# Designing a Helical Minibinder for a MoaD Family Protein

A binder facing a β-sheet has a chemical problem to solve. Its helices must cover nonpolar side chains without crowding them, while the polar groups in neighboring loops still need water or a hydrogen-bond partner. Here the surface belongs to a MoaD family protein from Thermococcus sp. LS2, and the binder has 92 residues.

Target sequence: MKTVHLMYAGKVSEITGKLKEDIKIDDECTVYDLLKKLTMRYTPGFKKEVFDPEKAETMPDVIILINGSIVRDFNKKLNDGDFVSILQAVSGG

Starting binder sequence: MEEEKEKFRIFLENLLRLYEDFKRMVELIKKGDYEGILKILEELFGNERIKKLLEKARKGKMSDEDKKRLEDFVYSFSDNLEKMLRFYMENQ

A model of the two together, with the target as the first chain:
């Protein structure tokens, strides 16, 4: 069991209702798996405005960071203590 | 040194470097250098949409709408990164 540290910046914090949270994940959880979990947890806004799990794509106004670096491969496995940041433009992008 | 403290320091270093890249892009907006902005974005993201915009910029074919969207993207995420950095520095 691993723990990751979520931070929500911009419009996405209104969808989640929080600025940050710690989430427990299994040892094989990928970035995709985490984003899918958030999509299910924060329905329907997260899927509609942040991440489409069917396409495995974020909206154009969204950036995903792992430990401060832009994520290019959502199949990357998350590590214990990772800082995950989801940034979303406040106004239309 | 605790593994958590080291991971946090790496996180902040990376976040600061990314913010510095966005600040550089803000300065390029002021110069009207949209090709320069798109080169930085291509290095950061490497996606096909950015590559297509870069080709438009090289041909002098970026519309006013393209330029505004690019500027809005750069300004918005520069602001997001600044707020994140401030949050973590004030809470540590």
């Amino acid at each position: 069991m691993k723990t990751v540290h979520l931070m929500y910046a911009g419009k996405v914090s209104e969808i989640t209702g929080k600025l940050k949270e710690d989430i427990k994940i299994d040892d094989e959880c990928t970035v995709y798996d985490l984003l899918k979990k958030l999509t299910m947890r924060y329905t329907p806004g997260f899927k509609k405005e942040v991440f489409d799990p069917e396409k495995a794509e974020t909206m154009p106004d969204v950036i995903i960071l792992i430990n401060g670096s832009i994520v290019r491969d959502f199949n990357k496995k998350l590590n214990d203590g990772d800082f995950v940041s989801i940034l979303q433009a406040v106004s239309g992008g | 040194m605790e593994e958590e403290k080291e991971k946090f320091r790496i996180f902040l270093e990376n976040l600061l470097r990314l913010y510095e890249d966005f600040k550089r892009m803000v300065e390029l907006i002021k110069k009207g250098d949209y090709e320069g902005i798109l080169k930085i974005l291509e290095e950061l993201f490497g996606n096909e949409r950015i590559k297509k915009l870069l080709e438009k910029a090289r041909k002098g074919k970026m519309s006013d709408e393209d330029k505004k969207r690019l500027e809005d993207f750069v300004y918005s995420f520069s602001d997001n990164l600044e707020k994140m950095l401030r949050f973590y520095m004030e809470n540590q």

All structures and binding effects here are model predictions, so experiments could tell a different story.

At the start, the binder's helix 1 lies along target Asn67 to Ile70 and Asp80 to Phe83. Helix 2 meets target Ile63, Ile70 and Arg72, and helix 4 crosses the strands carrying target Met7, Ala9 and Leu87. Every edit is made in the binder, and each mutant is compared with the current lead, initially the starting design.

## Phenylalanine 77 to isoleucine

Changing phenylalanine 77 to isoleucine has a positive predicted effect. In helix 4, the Phe77 ring spreads across target Asp61, Val62, Ile63, Leu87, Gln88 and Ala89. Isoleucine keeps only the aliphatic partners Ile63, Leu87 and Ala89, and binder Met84 loses touch with target Ser85. A compact, branched side chain probably fits this patch more comfortably than a ring, even though it reaches less of the target. This mutant becomes the current lead.

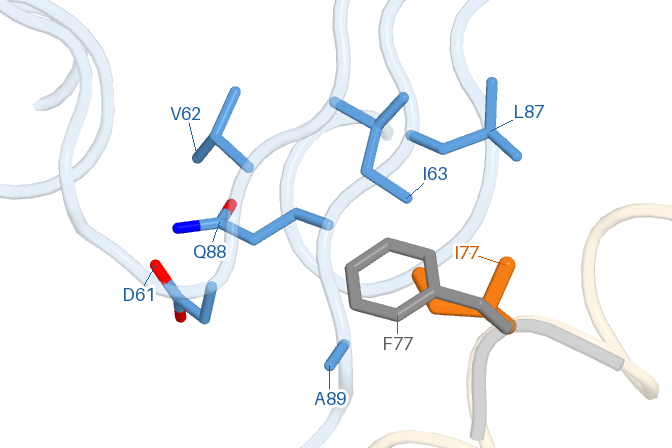
Phenylalanine 77 to isoleucine, with the old side chain in gray, the new one in orange and target residues, including Ile63, Leu87 and Ala89, in blue. Dashes in these pictures mark polar contacts in a single prediction; the text counts only contacts that most of the models share.

## Glutamate 4 to methionine

With glutamate 4 changed to methionine, the design ranks about the same. Glu4, early in helix 1, has no lasting hold on the target, and methionine only grazes target His5 and Gly81. Binder Phe73 also picks up target Ala89. The new nonpolar chain likely buries too little surface to matter, and the edit is dropped.

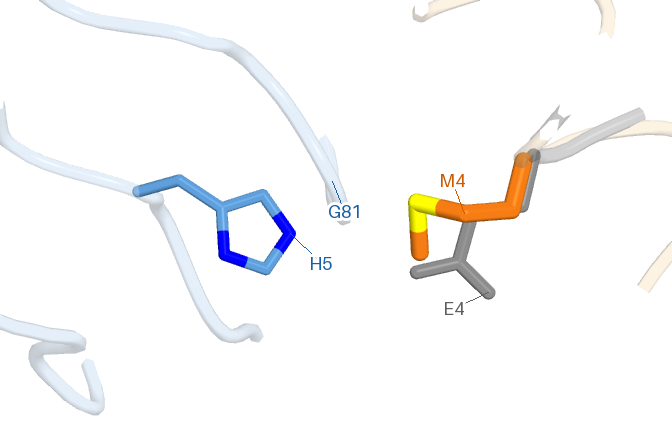
Glutamate 4 to methionine, with target His5 and Gly81.

## Tyrosine 88 to phenylalanine

The predicted effect of tyrosine 88 to phenylalanine is neutral. Either ring rests against target Met7 near the end of helix 4, which suggests that the hydroxyl contributes little. Tyr88 stays.

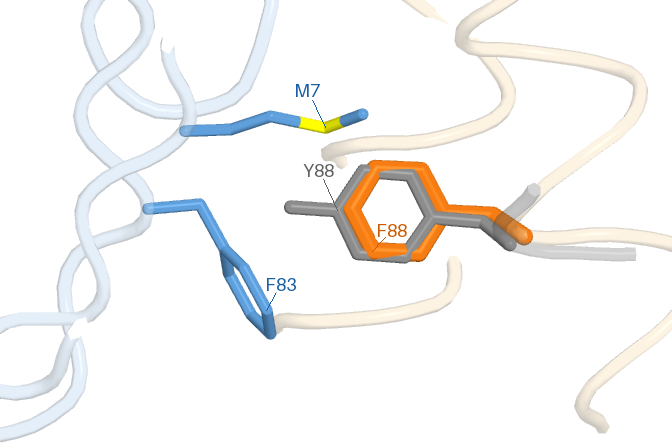
Tyrosine 88 to phenylalanine, with target Met7 and Phe83.

## Leucine 44 to methionine and phenylalanine 73 to asparagine

The mutant combining leucine 44 to methionine with phenylalanine 73 to asparagine ranks far worse. In helix 2, Met44 still meets target Ile70 but lacks the hydrogen bond that the Leu44 backbone makes to target Arg72. In helix 4, Phe73 covers target Ile63, whereas Asn73 lies against Ala89 and hydrogen-bonds to Ser91.

Binder Ser76 gains contact with target Val90, but binder Ile77, Asn80 and Leu81 all lose target Leu87. Helix 4 appears to shift off its nonpolar footing, although the cost cannot be assigned to either edit alone. Neither is kept.

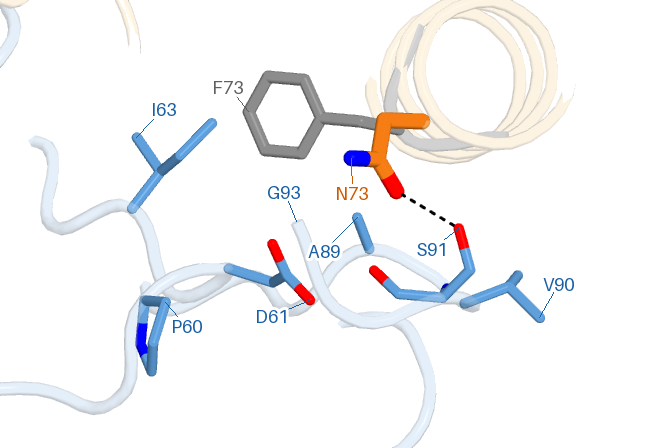
Phenylalanine 73 to asparagine, with target residues including Ile63, Ala89 and Ser91.

## Lysine 7 to proline

For lysine 7 to proline, the predicted effect is negative. From helix 1, Lys7 forms a salt bridge with target Asp82, hydrogen-bonds to the backbone of Asp80 and lies against Gly81 and Phe83. Proline merely brushes target Asn67, Gly81 and Phe83, while binder Phe73 gains target Ala89. Losing the charged amine beside an acidic loop is a plausible cause, and proline, which has no backbone NH, may also disturb the helix. Lys7 is retained.

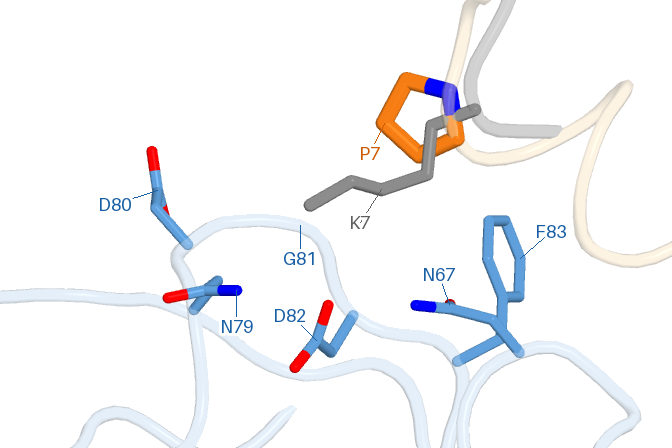
Lysine 7 to proline, with target residues including Asp80, Asp82 and Phe83.

## Phenylalanine 45 to tryptophan

Phenylalanine 45 to tryptophan leaves the ranking essentially unchanged. Both helix 2 residues cover target Ile63 and Ile70 and hydrogen-bond through their backbone to Arg72. Binder Phe73 again reaches target Ala89. There seems to be room for the larger ring but no new partner for it, and the current lead stands.

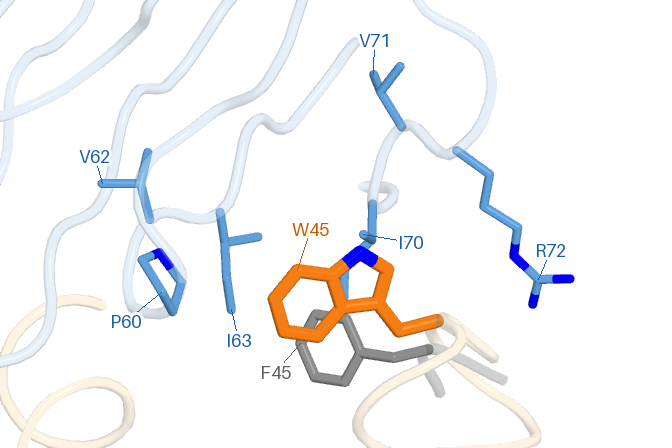
Phenylalanine 45 to tryptophan, with target residues including Ile63, Ile70 and Arg72.

## Leucine 15 to arginine and arginine 49 to isoleucine

Together, leucine 15 to arginine and arginine 49 to isoleucine have a strongly negative predicted effect. Beforehand, Leu15 in helix 1 lightly touches target Leu65 and Gly68, and Arg49 in helix 3 skims target Pro60. The mutant cannot be placed reliably on the target, so its contacts offer no explanation. A charge beside nonpolar Leu65 could be costly, but the edit at 49 or a disturbed binder fold could also be responsible. Both edits are discarded.

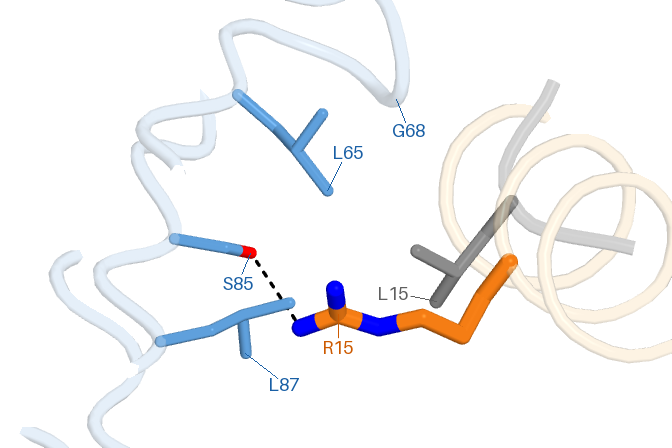
Leucine 15 to arginine, with target Leu65, Gly68, Ser85 and Leu87.

## Leucine 18 to phenylalanine and phenylalanine 87 to methionine

The design ranks worse with leucine 18 to phenylalanine and phenylalanine 87 to methionine. In helix 1, Phe18 keeps the leucine's partners, target Leu65 and Ile70, and adds Ile63. In helix 4, Met87 keeps target Met7 but trades Lys20 for Leu19. Binder Phe73 and Met84 gain target Ala89 and Ser85, respectively, while the Phe45 backbone loses its bond to target Arg72.

Crowding at 18 or loss of the flat ring at 87 might outweigh the added contacts, but this pair cannot separate the two possibilities. Neither edit goes forward.

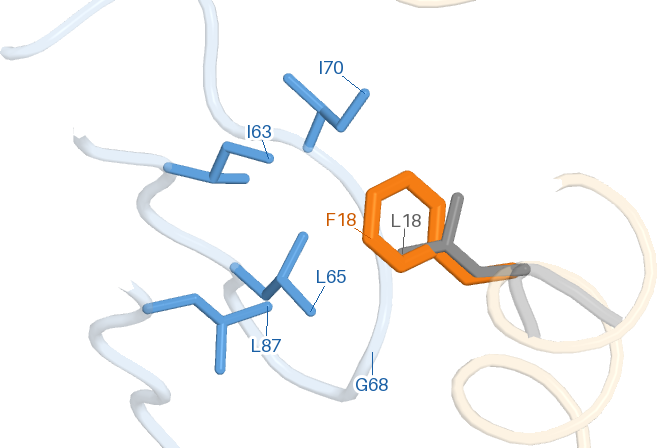
Leucine 18 to phenylalanine, with target residues including Ile63, Leu65 and Ile70.

## Serine 76 to phenylalanine

Serine 76 to phenylalanine ranks far worse than the current lead. The small Ser76 of helix 4 sits against target Ala89 and hydrogen-bonds to the backbone of Val90. Phenylalanine gives up that bond and lies on target Gly10, Gln88 and Ala89. Its neighbors suffer too: binder Ile77 loses target Ala89, and binder Asn80 loses both target Leu87 and its bond to the Gln88 backbone. The ring probably acts as a wedge where the helix needs to approach closely. Ser76 remains.

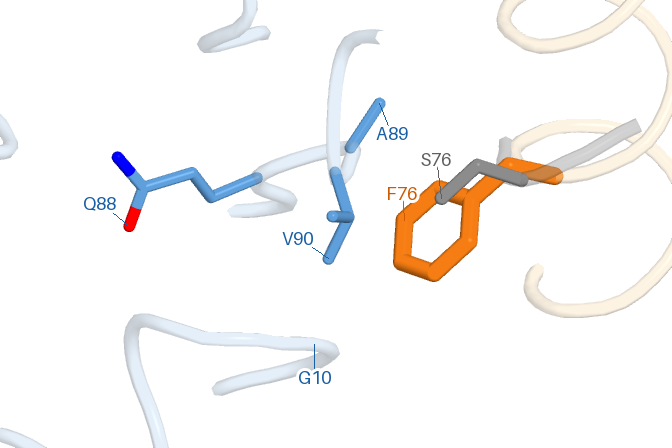
Serine 76 to phenylalanine, with target Gly10, Gln88, Ala89 and Val90.

## Phenylalanine 11 to methionine and asparagine 80 to isoleucine

The predicted effect is positive when phenylalanine 11 to methionine accompanies asparagine 80 to isoleucine. In helix 1, Met11 keeps target Asn67 and Phe83 but releases Gly68. In helix 4, Ile80 gives up the asparagine's hydrogen bond to the target Gln88 backbone, keeps Ala9 and Leu87, and adds Gly10. Elsewhere, binder Lys7 gains target Asn67, Leu15 settles against target Gly68, and Phe87 reaches target Leu19.

Isoleucine may suit this nonpolar patch better than an amide does, and flexible methionine may let helix 1 seat more closely. Neither edit is tested alone, so the credit belongs to the pair. Both join Ile77 in the current lead.

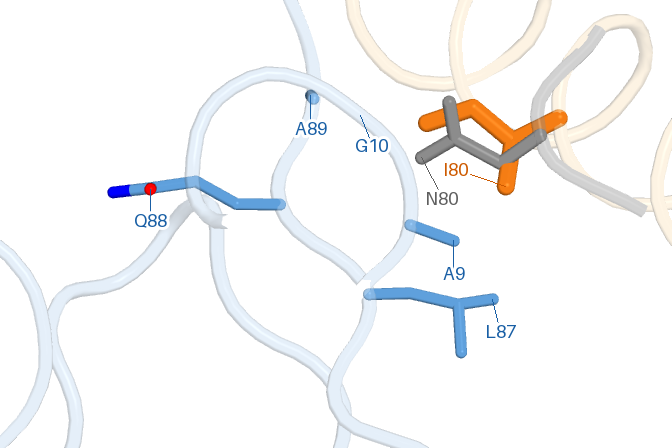
Asparagine 80 to isoleucine, with target residues including Ala9, Gly10 and Leu87.

## Isoleucine 29 to alanine and aspartate 72 to glycine

Pairing isoleucine 29 to alanine with aspartate 72 to glycine makes no clear difference to the ranking. Position 29 in helix 1 does not engage the target with either side chain. Asp72 in helix 4 touches Gly92 in the target's tail, a contact that glycine loses at no evident cost. The pair is set aside.

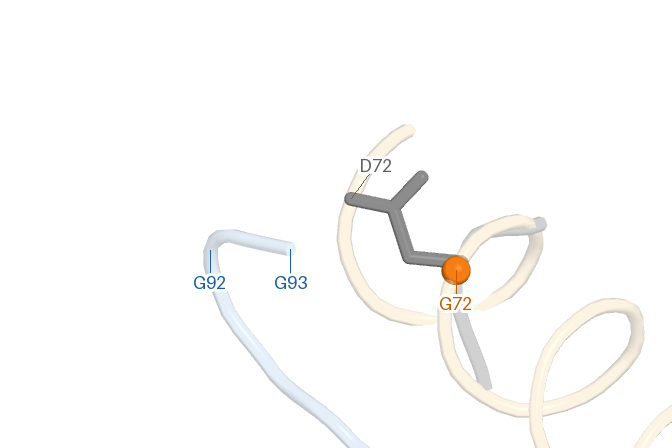
Aspartate 72 to glycine, with target Gly92 and Gly93.

## Lysine 31 to alanine and aspartate 72 to glycine

Lysine 31 to alanine, combined with aspartate 72 to glycine, has a neutral predicted effect. Neither Lys31 nor Ala31 in helix 1 holds onto the target, and Gly72 retains only a faint touch on target Gly92. Both positions appear peripheral, and the current lead is unchanged.

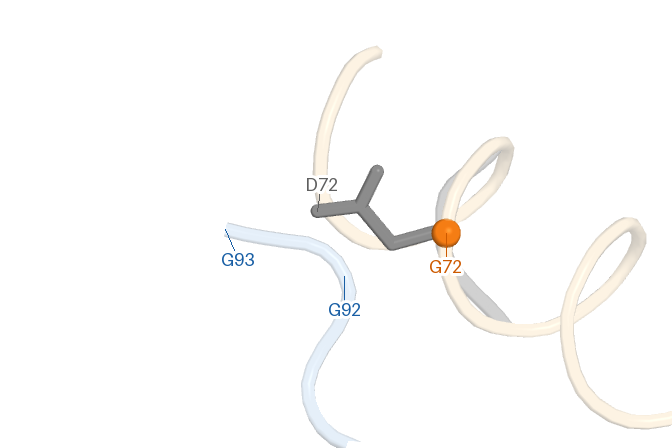
Aspartate 72 to glycine, shown beside target Gly92 and Gly93.

## Phenylalanine 87 to tyrosine

The phenylalanine 87 to tyrosine mutant ranks level with the current lead. Tyrosine preserves the ring's contacts with target Met7, Leu19 and Lys20 and adds a hydrogen bond to Lys20. Such a bond may do little more than replace bonds to water, which would explain the lack of gain. Phe87 stays.

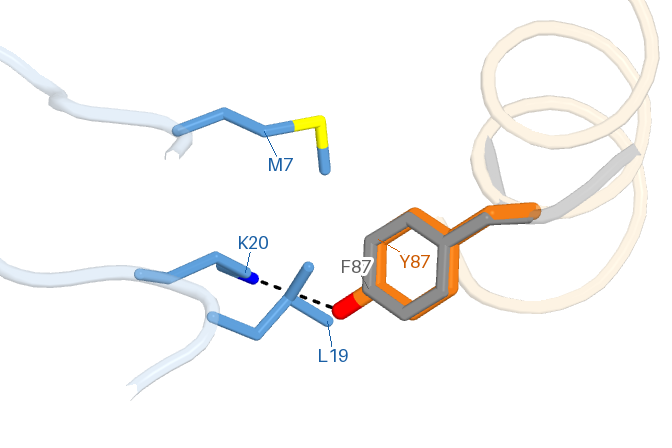
Phenylalanine 87 to tyrosine, with target Met7, Leu19 and Lys20.

## Arginine 69 to lysine and aspartate 72 to glycine

Arginine 69 to lysine plus aspartate 72 to glycine yields no appreciable predicted change. The edit at 69 conserves a positive charge at a helix 4 position with no persistent target partner, and Gly72 again lets go of target Gly92. Neither is adopted.

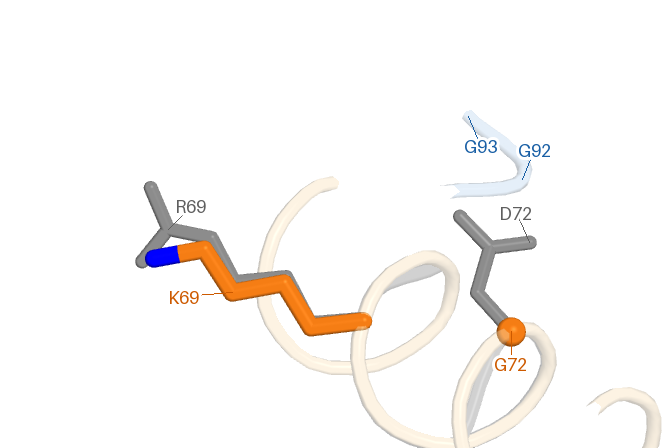
Arginine 69 to lysine and aspartate 72 to glycine, with target Gly92 and Gly93.

## Phenylalanine 45 to leucine

With phenylalanine 45 to leucine, the ranking holds steady. Leucine covers target Ile63 and Ile70 as the ring does. Its backbone bonds to target Arg72, a bond Phe45 does not show in the current lead, and binder Phe73 gains target Ala89. Given the tryptophan result, this position seems to accept nonpolar side chains of quite different sizes. Phe45 is kept.

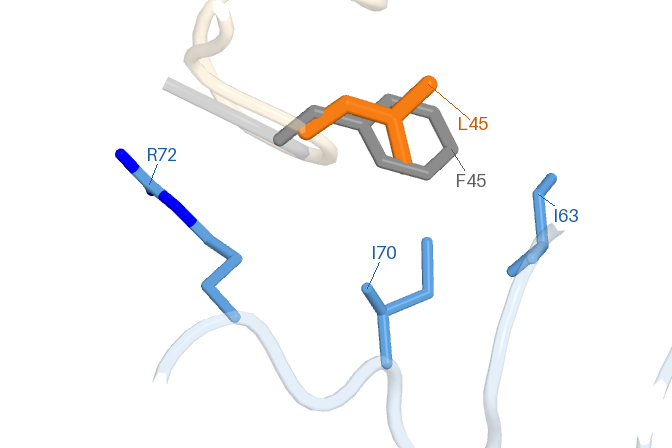
Phenylalanine 45 to leucine, with target Ile63, Ile70 and Arg72.

## Aspartate 72 to glycine

On its own, aspartate 72 to glycine ranks about the same. The contact with target Gly92 disappears, supporting the inference that this touch on the glycine-rich tail contributes little. The edit is not carried forward.

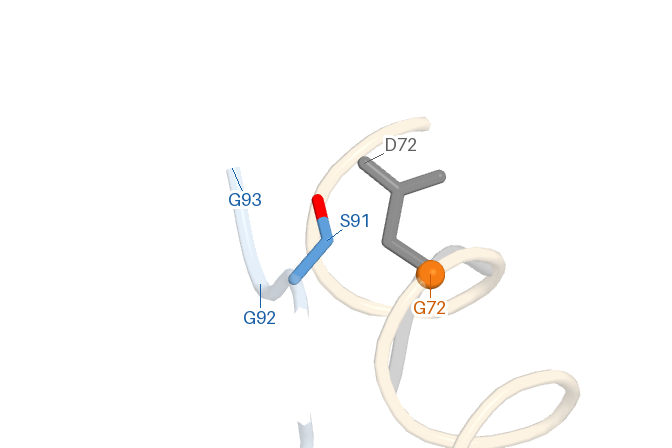
Aspartate 72 to glycine, with target Ser91, Gly92 and Gly93.

## Leucine 16 to arginine and asparagine 47 to proline

The predicted effect of leucine 16 to arginine with asparagine 47 to proline is negligible. Position 16 in helix 1 and position 47 in the loop after helix 2 make no sustained target contact before or after, which probably explains why a new charge and a proline are tolerated. The current lead stands.

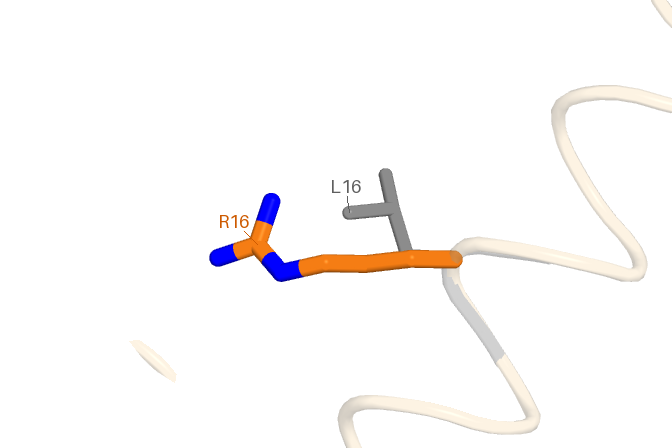
Leucine 16 to arginine, with no target residue near enough to draw.

## Asparagine 47 to proline

Asparagine 47 to proline alone ranks neither better nor worse. Both residues stay clear of the interface, and the loop apparently accommodates proline's rigid backbone. Asn47 remains.

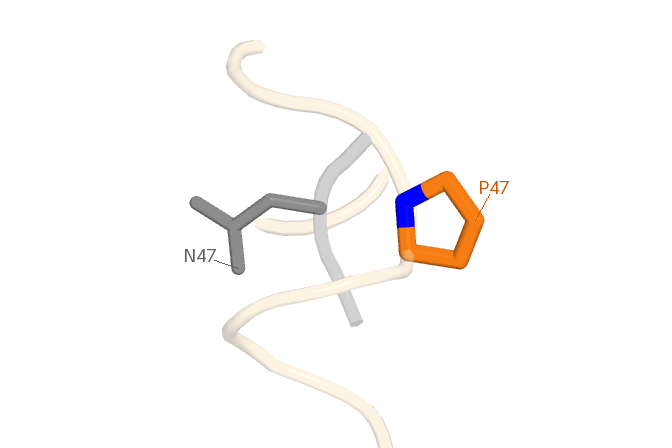
Asparagine 47 to proline, with no target residue in close range.

## The resulting design

The best design carries phenylalanine 77 to isoleucine, phenylalanine 11 to methionine and asparagine 80 to isoleucine. It ranks far better than the starting binder, and its interface is predicted with confidence.

Final binder sequence: MEEEKEKFRIMLENLLRLYEDFKRMVELIKKGDYEGILKILEELFGNERIKKLLEKARKGKMSDEDKKRLEDFVYSISDILEKMLRFYMENQ

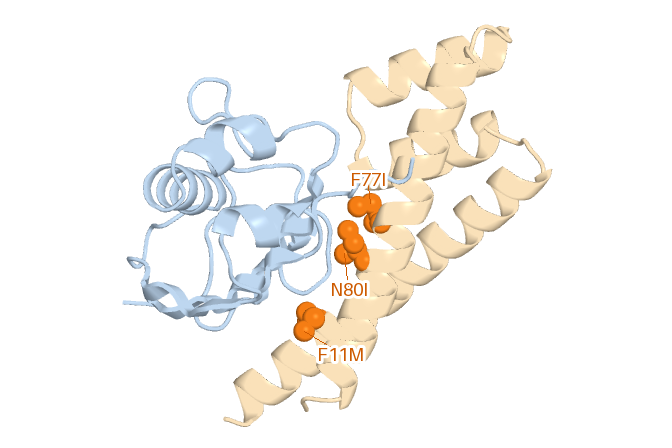
The final complex, with the target in pale blue, the binder in pale orange and side chains that differ from the start as orange spheres.

## What this target wants from a binder

The predictions favor close nonpolar coverage of the target's strands. Binder Ile77, Ile80, Leu81 and Met84 converge on target Leu87, with Ile77 also reaching Ile63 and Ala89, and Ile80 reaching Ala9 and Gly10. Isoleucine is preferred to phenylalanine at 77, while Ile80 is favored in combination with Met11, which joins binder Phe8 against target Phe83.

Around this center, binder Leu18, Leu44, Phe45 and Phe73 cover the patch formed by target Ile63, Leu65 and Ile70. Position 45 accepts leucine, phenylalanine or tryptophan, and either phenylalanine or tyrosine serves at 87 and 88, over target Met7.

At the polar rim, the predictions favor lysine at binder position 7, beside target Asp80 and Asp82, and the small Ser76 beside target Ala89 and Val90. The modelled interface also retains hydrogen bonds from binder Asn14 to target Asn67 and Ser69, and from the helix 2 backbone to target Arg72.

The edits to avoid are a bulky ring at 76 and proline at 7. Arg15 with Ile49, Met44 with Asn73, and Phe18 with Met87 are disfavored as pairs. The peripheral edits tried bring no predicted gain, and an extra contact or hydrogen bond is no guarantee of one: the predictions appear to reward side chains whose size and polarity match the surface beneath them.